The target is a DUF5405 domain-containing protein.

Target sequence: MKVQIEGNLYIEHDGRQFIIKQYTGKLDSKGSEAYAAIGYYTKLEFAIKRLVQLKISESTAATLRELLTEVESIGEYIRSKIDF

Starting antibody Fv, numbered sequentially along each chain: VH: DVQLQESGPSLVKPSQTLSLTCSVTGDSISDGAWSWIRKFPGNRLEYMGYVIARYSPEYNPSLKSRISITRDTSKNQYYLDLNSVTTEDTATYYCANDVEFYWGQGTLVTVSA VL: DIVLTQSPATLSVTPGNSVSLSCRASQSVSNQLHWYQQKSHESPRLLIKAASDRASGIPSRFSGSGSGTDFTLSINSVETEDFGMYFCQQRYNQPSTFGGGTKLEIK

Backbone model:
């Protein structure tokens, strides 16, 4: 999973955790897209909080907050239906 | 090729602010991530913090109240300010690129009365 | 903070022999462990990125292995220009941290 946040800033998931990457727009010495790994997060919530701390644009931050709220609401709904 | 070069005073008095400049050539500091690292006498290395592209910096918690990393993209330079220094801050200071892990040549800063 | 413990602290070797340097992390750093060489009066030089990926221009006698908490830098047939300090760095958990170093010296 690879999702553009804004500009060259991405959230990716490697099957184990979320990774915030800042791509440079250039290739590294091996011919792969060059980037700085900003952080590794077990939950999307932690990655989003870090992006807000980085001071991404307010419109992007607002969208991410709404998305996180929606994901949390869906999770609560599912849990409520599993309890018989 | 990316080159980084540190500059600033080699001697700072206790309680003053240590201020260093990293001049970058061969790449734009508007891209990627750029850091400060220091090496103490006795070969201990400490990662001090970084600034990422156009976003907010992040600092080693051990330095959080004393450190500031800023940049001037028009000069392609980024800066270290370390407040309230003591003799324990005597070290060789390096600027570094956090994408390909290039390091500057280092500059020795001595904190002494 | 993740503590990196390098061993041995000093390693004496005759040129032509092979050596292994250890770096152990206090908790998993995945593969985000990097190796540097630093000679007297020089800045650190990246040898191995992400545990095993040899940096551009680094001779093939250098290789890295490991993941999680146990990492090894191997130097096959040590040459005289290889003597100096070797450091590991983790870039997985903030703050990034370094090992205490291994000094490679002539026997």
């Amino acid at each position: 999973m690879k999702v553009q946040i804004e500009g060259n800033l991405y959230i990716e998931h490697d099957g184990r955790q979320f990774i915030i990457k800042q791509y440079t727009g250039k290739l590294d010495s091996k011919g792969s897209e060059a980037y700085a790994a900003i952080g590794y997060y077990t939950k999307l919530e932690f990655a989003i909080k870090r992006l807000v701390q980085l001071k991404i644009s307010e419109s992007t931050a607002a969208t991410l907050r709404e998305l996180l709220t929606e994901v949390e609401s869906i999770g609560e709904y599912i849990r409520s239906k599993i309890d018989f | 090729d990316v080159q980084l070069q540190e500059s600033g005073p080699s001697l700072v008095k206790p309680s003053q602010t240590l201020s260093l400049t990293c001049s970058v050539t061969g790449d734009s500091i508007s891209d990627g991530a750029w850091s400060w690292i220091r090496k103490f006498p006795g070969n201990r290395l400490e990662y001090m913090g970084y600034v990422i592209a156009r976003y907010s910096p992040e600092y080693n918690p051990s330095l959080k109240s004393r450190i500031s990393i800023t940049r001037d993209t028009s000069k392609n330079q980024y800066y270290l300010d370390l407040n309230s220094v003591t003799t324990e801050d005597t070290a060789t200071y390096y600027c570094a690129n956090d994408v390909e892990f290039y390091w500057g040549q280092g500059t020795l800063v001595t904190v002494s009365a | 903070d993740i503590v990196l413990t390098q061993s041995p602290a000093t390693l004496s070797v005759t040129p032509g022999n092979s050596v292994s340097l250890s770096c152990r992390a206090s908790q998993s750093v995945s593969n985000q462990l990097h190796w540097y060489q630093q000679k007297s009066h020089e800045s650190p030089r990246l040898l191995i990125k992400a545990a095993s990926d040899r940096a551009s221009g680094i001779p093939s006698r250098f290789s890295g292995s490991g993941s999680g908490t146990d990492f090894t830098l191997s130097i096959n047939s040590v040459e005289t220009e290889d003597f100096g300090m070797y450091f590991c760095q983790q870039r997985y958990n903030q703050p990034s941290t370094f090992g205490g170093g291994t000094k490679l010296e002539i026997k």

All structures and binding effects here are computed, not measured.

As a result of heavy D31E and Y50W, predicted affinity increases. In CDR-H1, the longer E31 still rests on target T24 and now reaches hydrogen bonds with N8 and Q22. In CDR-H2, W50 trades the tyrosine's hydrogen bond to target R50 for packing on I38, a hydrophobic strand residue. Either swap could be responsible, and this mutant becomes the reference.

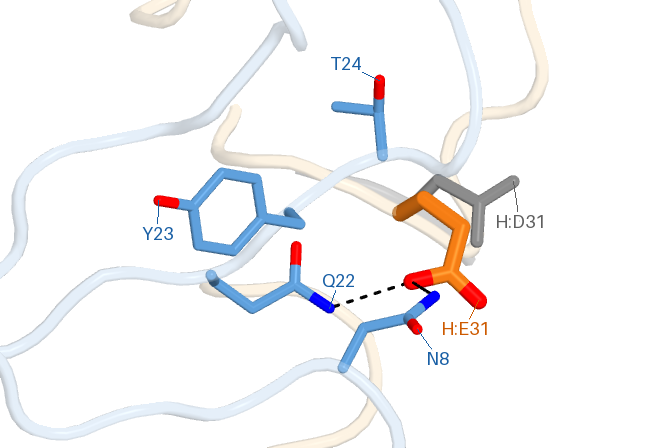
Heavy D31E near target N8, Q22 and T24, with the old side chain gray, the new one orange and target residues blue. These views use one predicted model apiece and draw its polar contacts as dashes; a bond that most other predictions lack is treated as absent in the text.

Heavy D27Y with light Y92L is predicted to be strongly affinity-reducing. In the reference, D27 forms a salt bridge with target K26, while Y92 in CDR-L3 hydrogen-bonds to Q17 and lies against Q17 and Y40. The swaps remove a charge and a hydroxyl-bearing ring, but the mutant's pose is too uncertain to show what replaces those contacts.

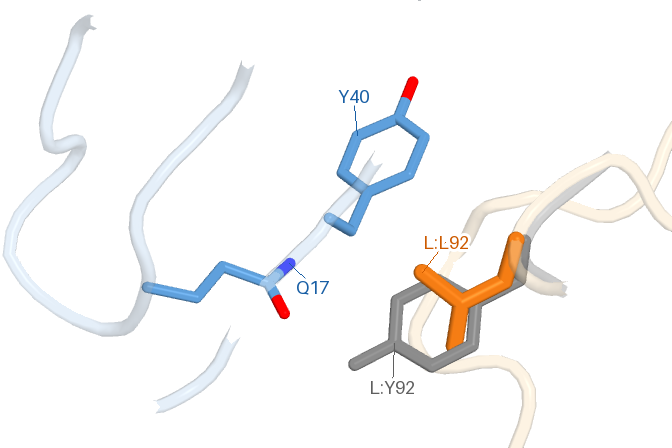
Light Y92L laid onto the earlier pose, beside target Q17 and Y40.

With heavy G26Y and light Y92V, the modelled grip loosens. G26 only grazes target K26, and tyrosine finds no lasting partner. V92 keeps contact with target Y40 but not Q17. Several heavy-chain contacts with target Q22 also go, which a new backbone hydrogen bond from heavy A53 apparently cannot offset.

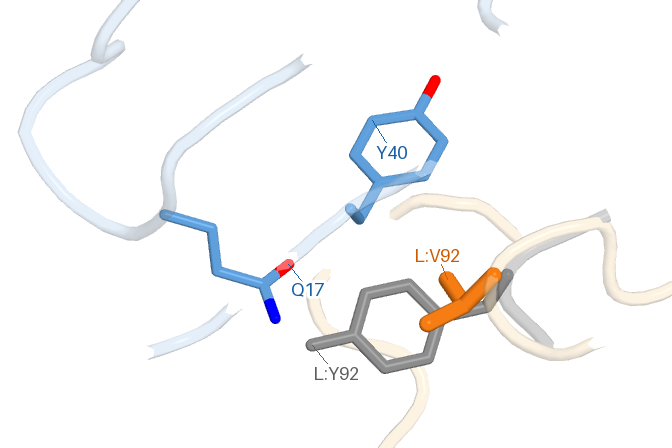
Light Y92V with target Q17 and Y40.

Once heavy E31D and S56P are made, binding is expected to fall below the reference. The shorter D31 loses target N8 and Q22. Proline, which has no backbone NH, gives up the main-chain hydrogen bond to target L54 and sits against S57. Heavy R54 gains a salt bridge to target E58, but heavy W50 leaves I38, so a rearranged CDR-H2 may share the blame.

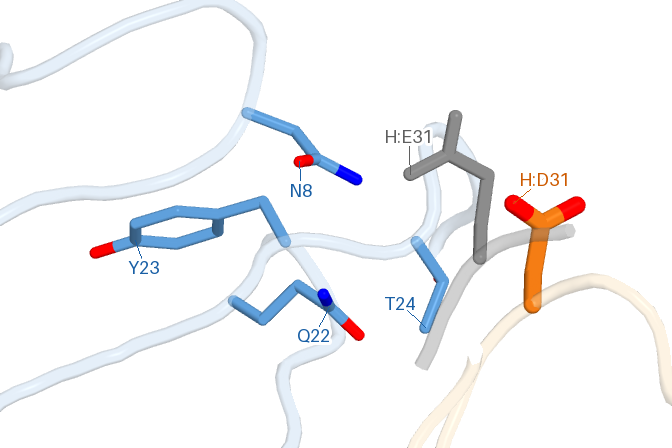
Heavy E31D with target N8, Q22 and T24.

Heavy Y55M and light Q32V raise predicted affinity. Y55 hydrogen-bonds to target E6 and touches L9, L54 and I56, whereas flexible M55 settles against hydrophobic I38 and L54. In CDR-L1, V32 keeps glutamine's packing on target Y40 without its hydrogen bond. Nearby, light S30 gains a hydrogen bond to Q17 and light N31 meets R16. Heavy A53 bonds to Q22 through its backbone, while heavy E31 loses both hydrogen bonds. Better nonpolar fit plausibly outweighs the losses, and both swaps join the reference.

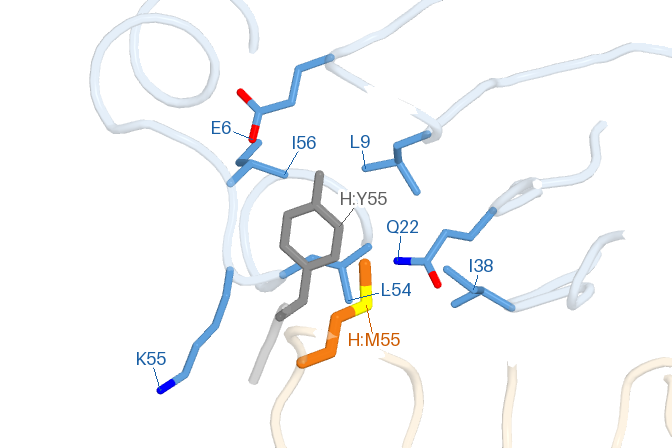
Heavy Y55M with target residues including E6, L9, I38 and L54.

The computed verdict on light A55S with Y92F is affinity-neutral. Position 55 in CDR-L2 merely brushes target K30 either way. F92 lies on target Y40 just as tyrosine does, suggesting that the hydroxyl is dispensable in this reference, which stays unchanged.

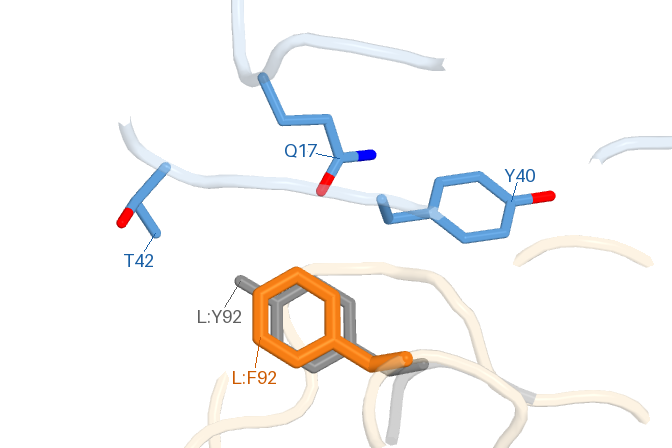
Light Y92F with target Q17, Y40 and T42.

The predicted grip of the heavy I52T, light Y92I mutant loosens sharply. I52 packs against target I38 and Y92 against Y40, but neither smaller replacement holds a contact. The pose shifts, heavy M55 leaves I38 and L54, and heavy A53 loses its bond to Q22. Weakening two packing sites at once probably unseats the antibody.

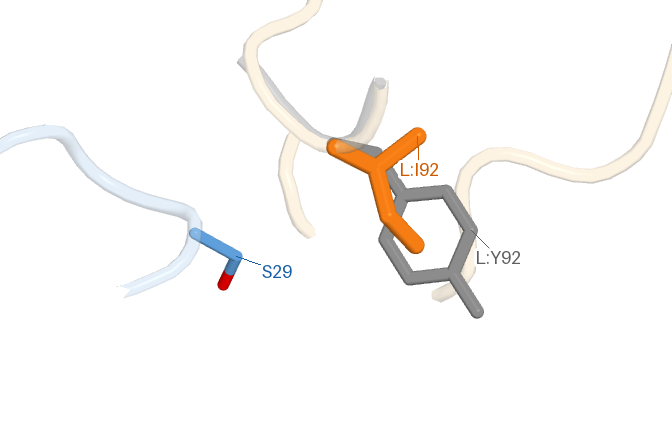
Light Y92I and target S29, with the old binder laid onto the new pose.

With heavy M55D and light Y92G, binding is expected to drop far below the reference. Aspartate, short and charged, is a poor match for target I38 and L54, and only skims Q22. Glycine has no side chain to lay against target Y40. Either loss of packing could account for the drop.

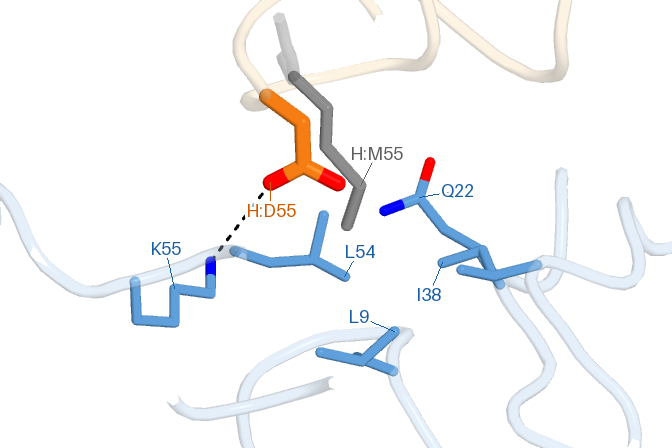
Heavy M55D with target Q22, I38 and L54.

As a result of heavy A53D and light D53R, predicted affinity decreases steeply. Heavy A53 bonds to target Q22 through its backbone, so a larger, charged residue may crowd that approach. Light D53 pairs with target K30, which arginine would be expected to repel. With no reliable pose for the mutant, both explanations remain guesses.

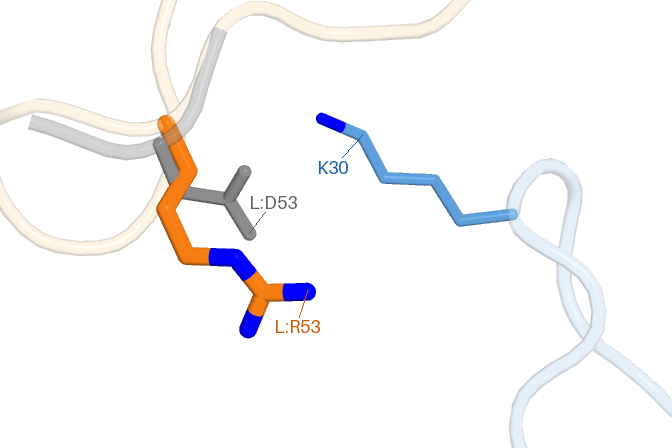
Light D53R with target K30.

Heavy R54D with light Y92L comes out as strongly affinity-reducing in the prediction. R54 only brushes target N8, Q22 and K55, D54 holds no contact, and L92 still packs on target Y40. Neighbouring heavy A53 loses its bond to Q22, but these modest changes do not fully explain so large a fall.

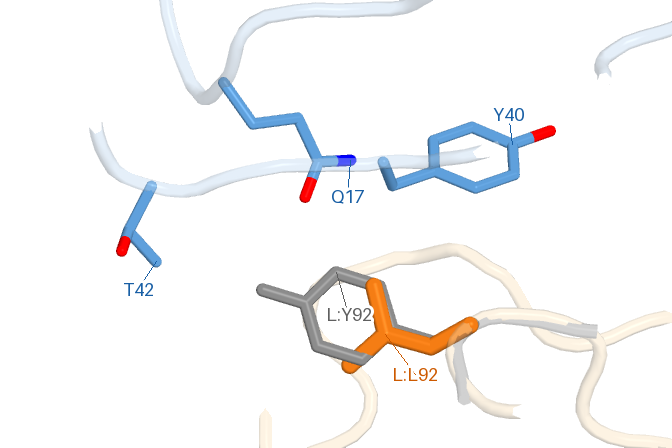
Light Y92L with target Q17, Y40 and T42.

Light V32D and Y92F loosen the modelled grip considerably. Both positions start out against target Y40. In a shifted pose, D32 adds contact with G39 and a hydrogen bond to the Y40 backbone, while F92 moves to Y41 and F46. Light S30 gains bonds to T42, but heavy M55 loses I38 and heavy V99 loses A34. Since Y92F was tolerated earlier, the charge at 32 is the likelier cause.

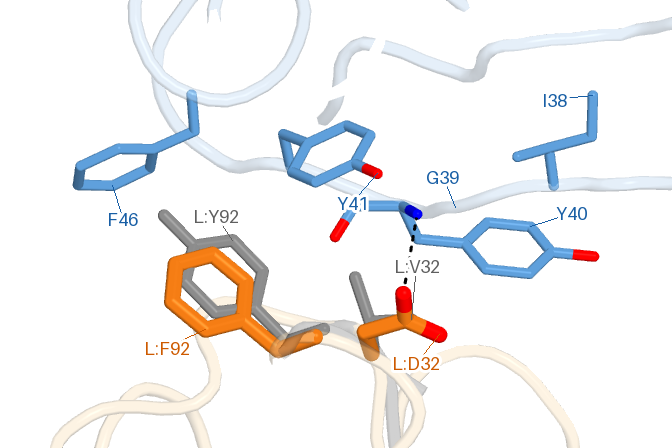
Light V32D and Y92F near target Y40, Y41 and F46, with the old binder laid onto the new pose.

Once heavy S56G and Y102I are made, binding is expected to stay about level. S56 now only grazes target K55, and Y102 in CDR-H3 only grazes S29, so losing these contacts seems to cost little. Heavy V99 gains packing on T24 as heavy E100 loses it on S29. Neither swap is kept.

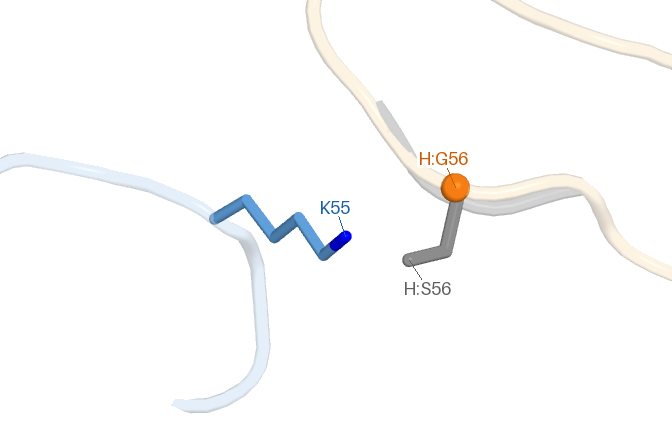
Heavy S56G with target K55.

With light D53S and R54E, predicted affinity holds. Serine replaces the salt bridge to target K30 with a hydrogen bond, and position 54 keeps its own bond to K30, which uses the backbone and so can survive a charge reversal. Heavy E31 and R54 also pick up hydrogen bonds to target N8, but the reference stands.

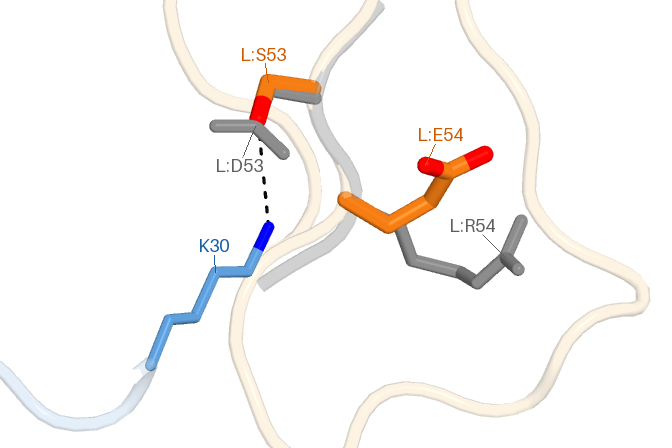
Light D53S and R54E with target K30.

Light N31D with D53S is predicted to be affinity-reducing. N31 packs on target R16 and hydrogen-bonds to Q17, whereas D31 hardly reaches Q17, despite the positive charge nearby. S53 again bonds to K30, and heavy A53 loses Q22. Losing the amide at 31 is the likelier cause, although the tolerated D53S mutant also had R54E, which may have compensated.

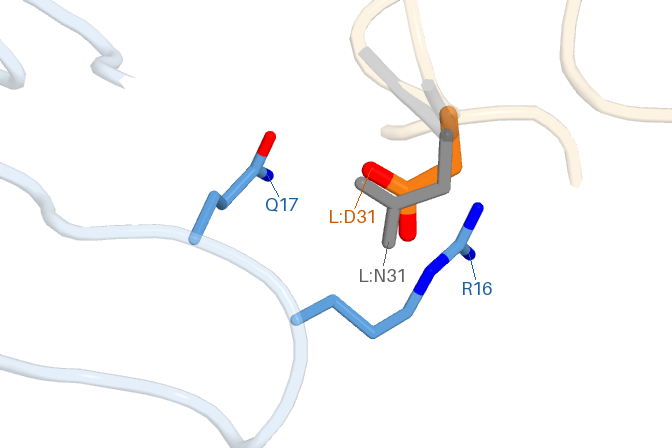
Light N31D with target R16 and Q17.

The computed grip of the heavy Y102H, light V32Y mutant loosens sharply. H102 loses a marginal touch on target S29. Y32 still packs on target Y40 and adds a hydrogen bond to D14, but light N31 loses its bond to Q17. Since position 102 accepted isoleucine earlier, the bulky ring at 32 is the main suspect, perhaps by displacing CDR-L1.

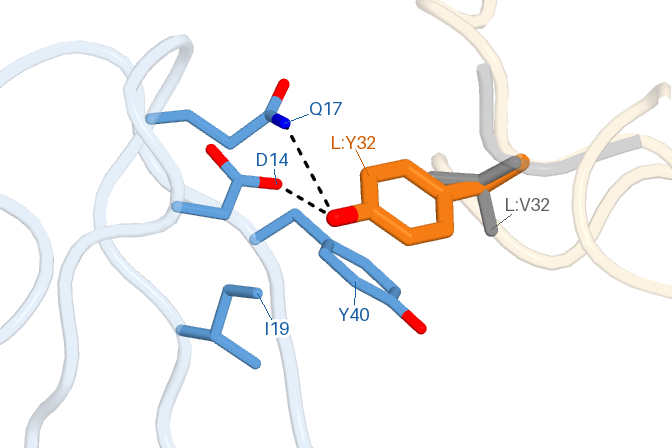
Light V32Y with target D14, Q17, I19 and Y40.

The best design overall carries heavy D31E, Y50W and Y55M plus light Q32V, and is predicted to bind better than the start, with a confidently modelled interface.

Final sequence: VH: DVQLQESGPSLVKPSQTLSLTCSVTGDSISEGAWSWIRKFPGNRLEYMGWVIARMSPEYNPSLKSRISITRDTSKNQYYLDLNSVTTEDTATYYCANDVEFYWGQGTLVTVSA VL: DIVLTQSPATLSVTPGNSVSLSCRASQSVSNVLHWYQQKSHESPRLLIKAASDRASGIPSRFSGSGSGTDFTLSINSVETEDFGMYFCQQRYNQPSTFGGGTKLEIK

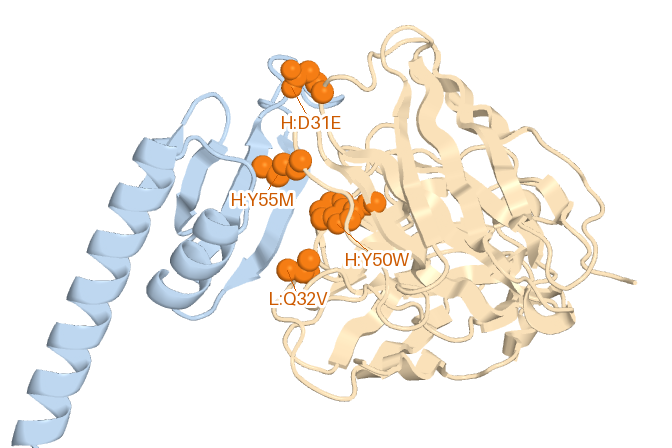
The final complex, with the target pale blue, the binder pale orange and side chains changed from the start as orange spheres.

For this target, the predictions favor nonpolar packing on two patches. Heavy W50, I52 and M55 cover target I38, with M55 also reaching L54, and light V32 and Y92 cover target Y40. Light 32 appears to want a compact, uncharged side chain, and light 92 an aromatic ring, since every nonaromatic replacement there belongs to a mutant with lower predicted affinity. Heavy V99 adds packing along target A34 to A36.

Around these patches, the favored design keeps heavy D27 and E58 opposite target K26 and R50, heavy E31 against T24, heavy E100 on D28 and S29, and a small heavy A53 beside Q22. Light N31 offers its amide to Q17, and light 53 offers an acid or a hydroxyl to K30. Heavy 56 and 102 and the side chains at light 54 and 55 look more forgiving. Though every swap was tried in a pair, the predictions argue against aspartate at heavy 53 to 55 or light 31 and 32, a large ring at light 32, a positive charge facing K30, and trading hydrophobic packing for extra hydrogen bonds.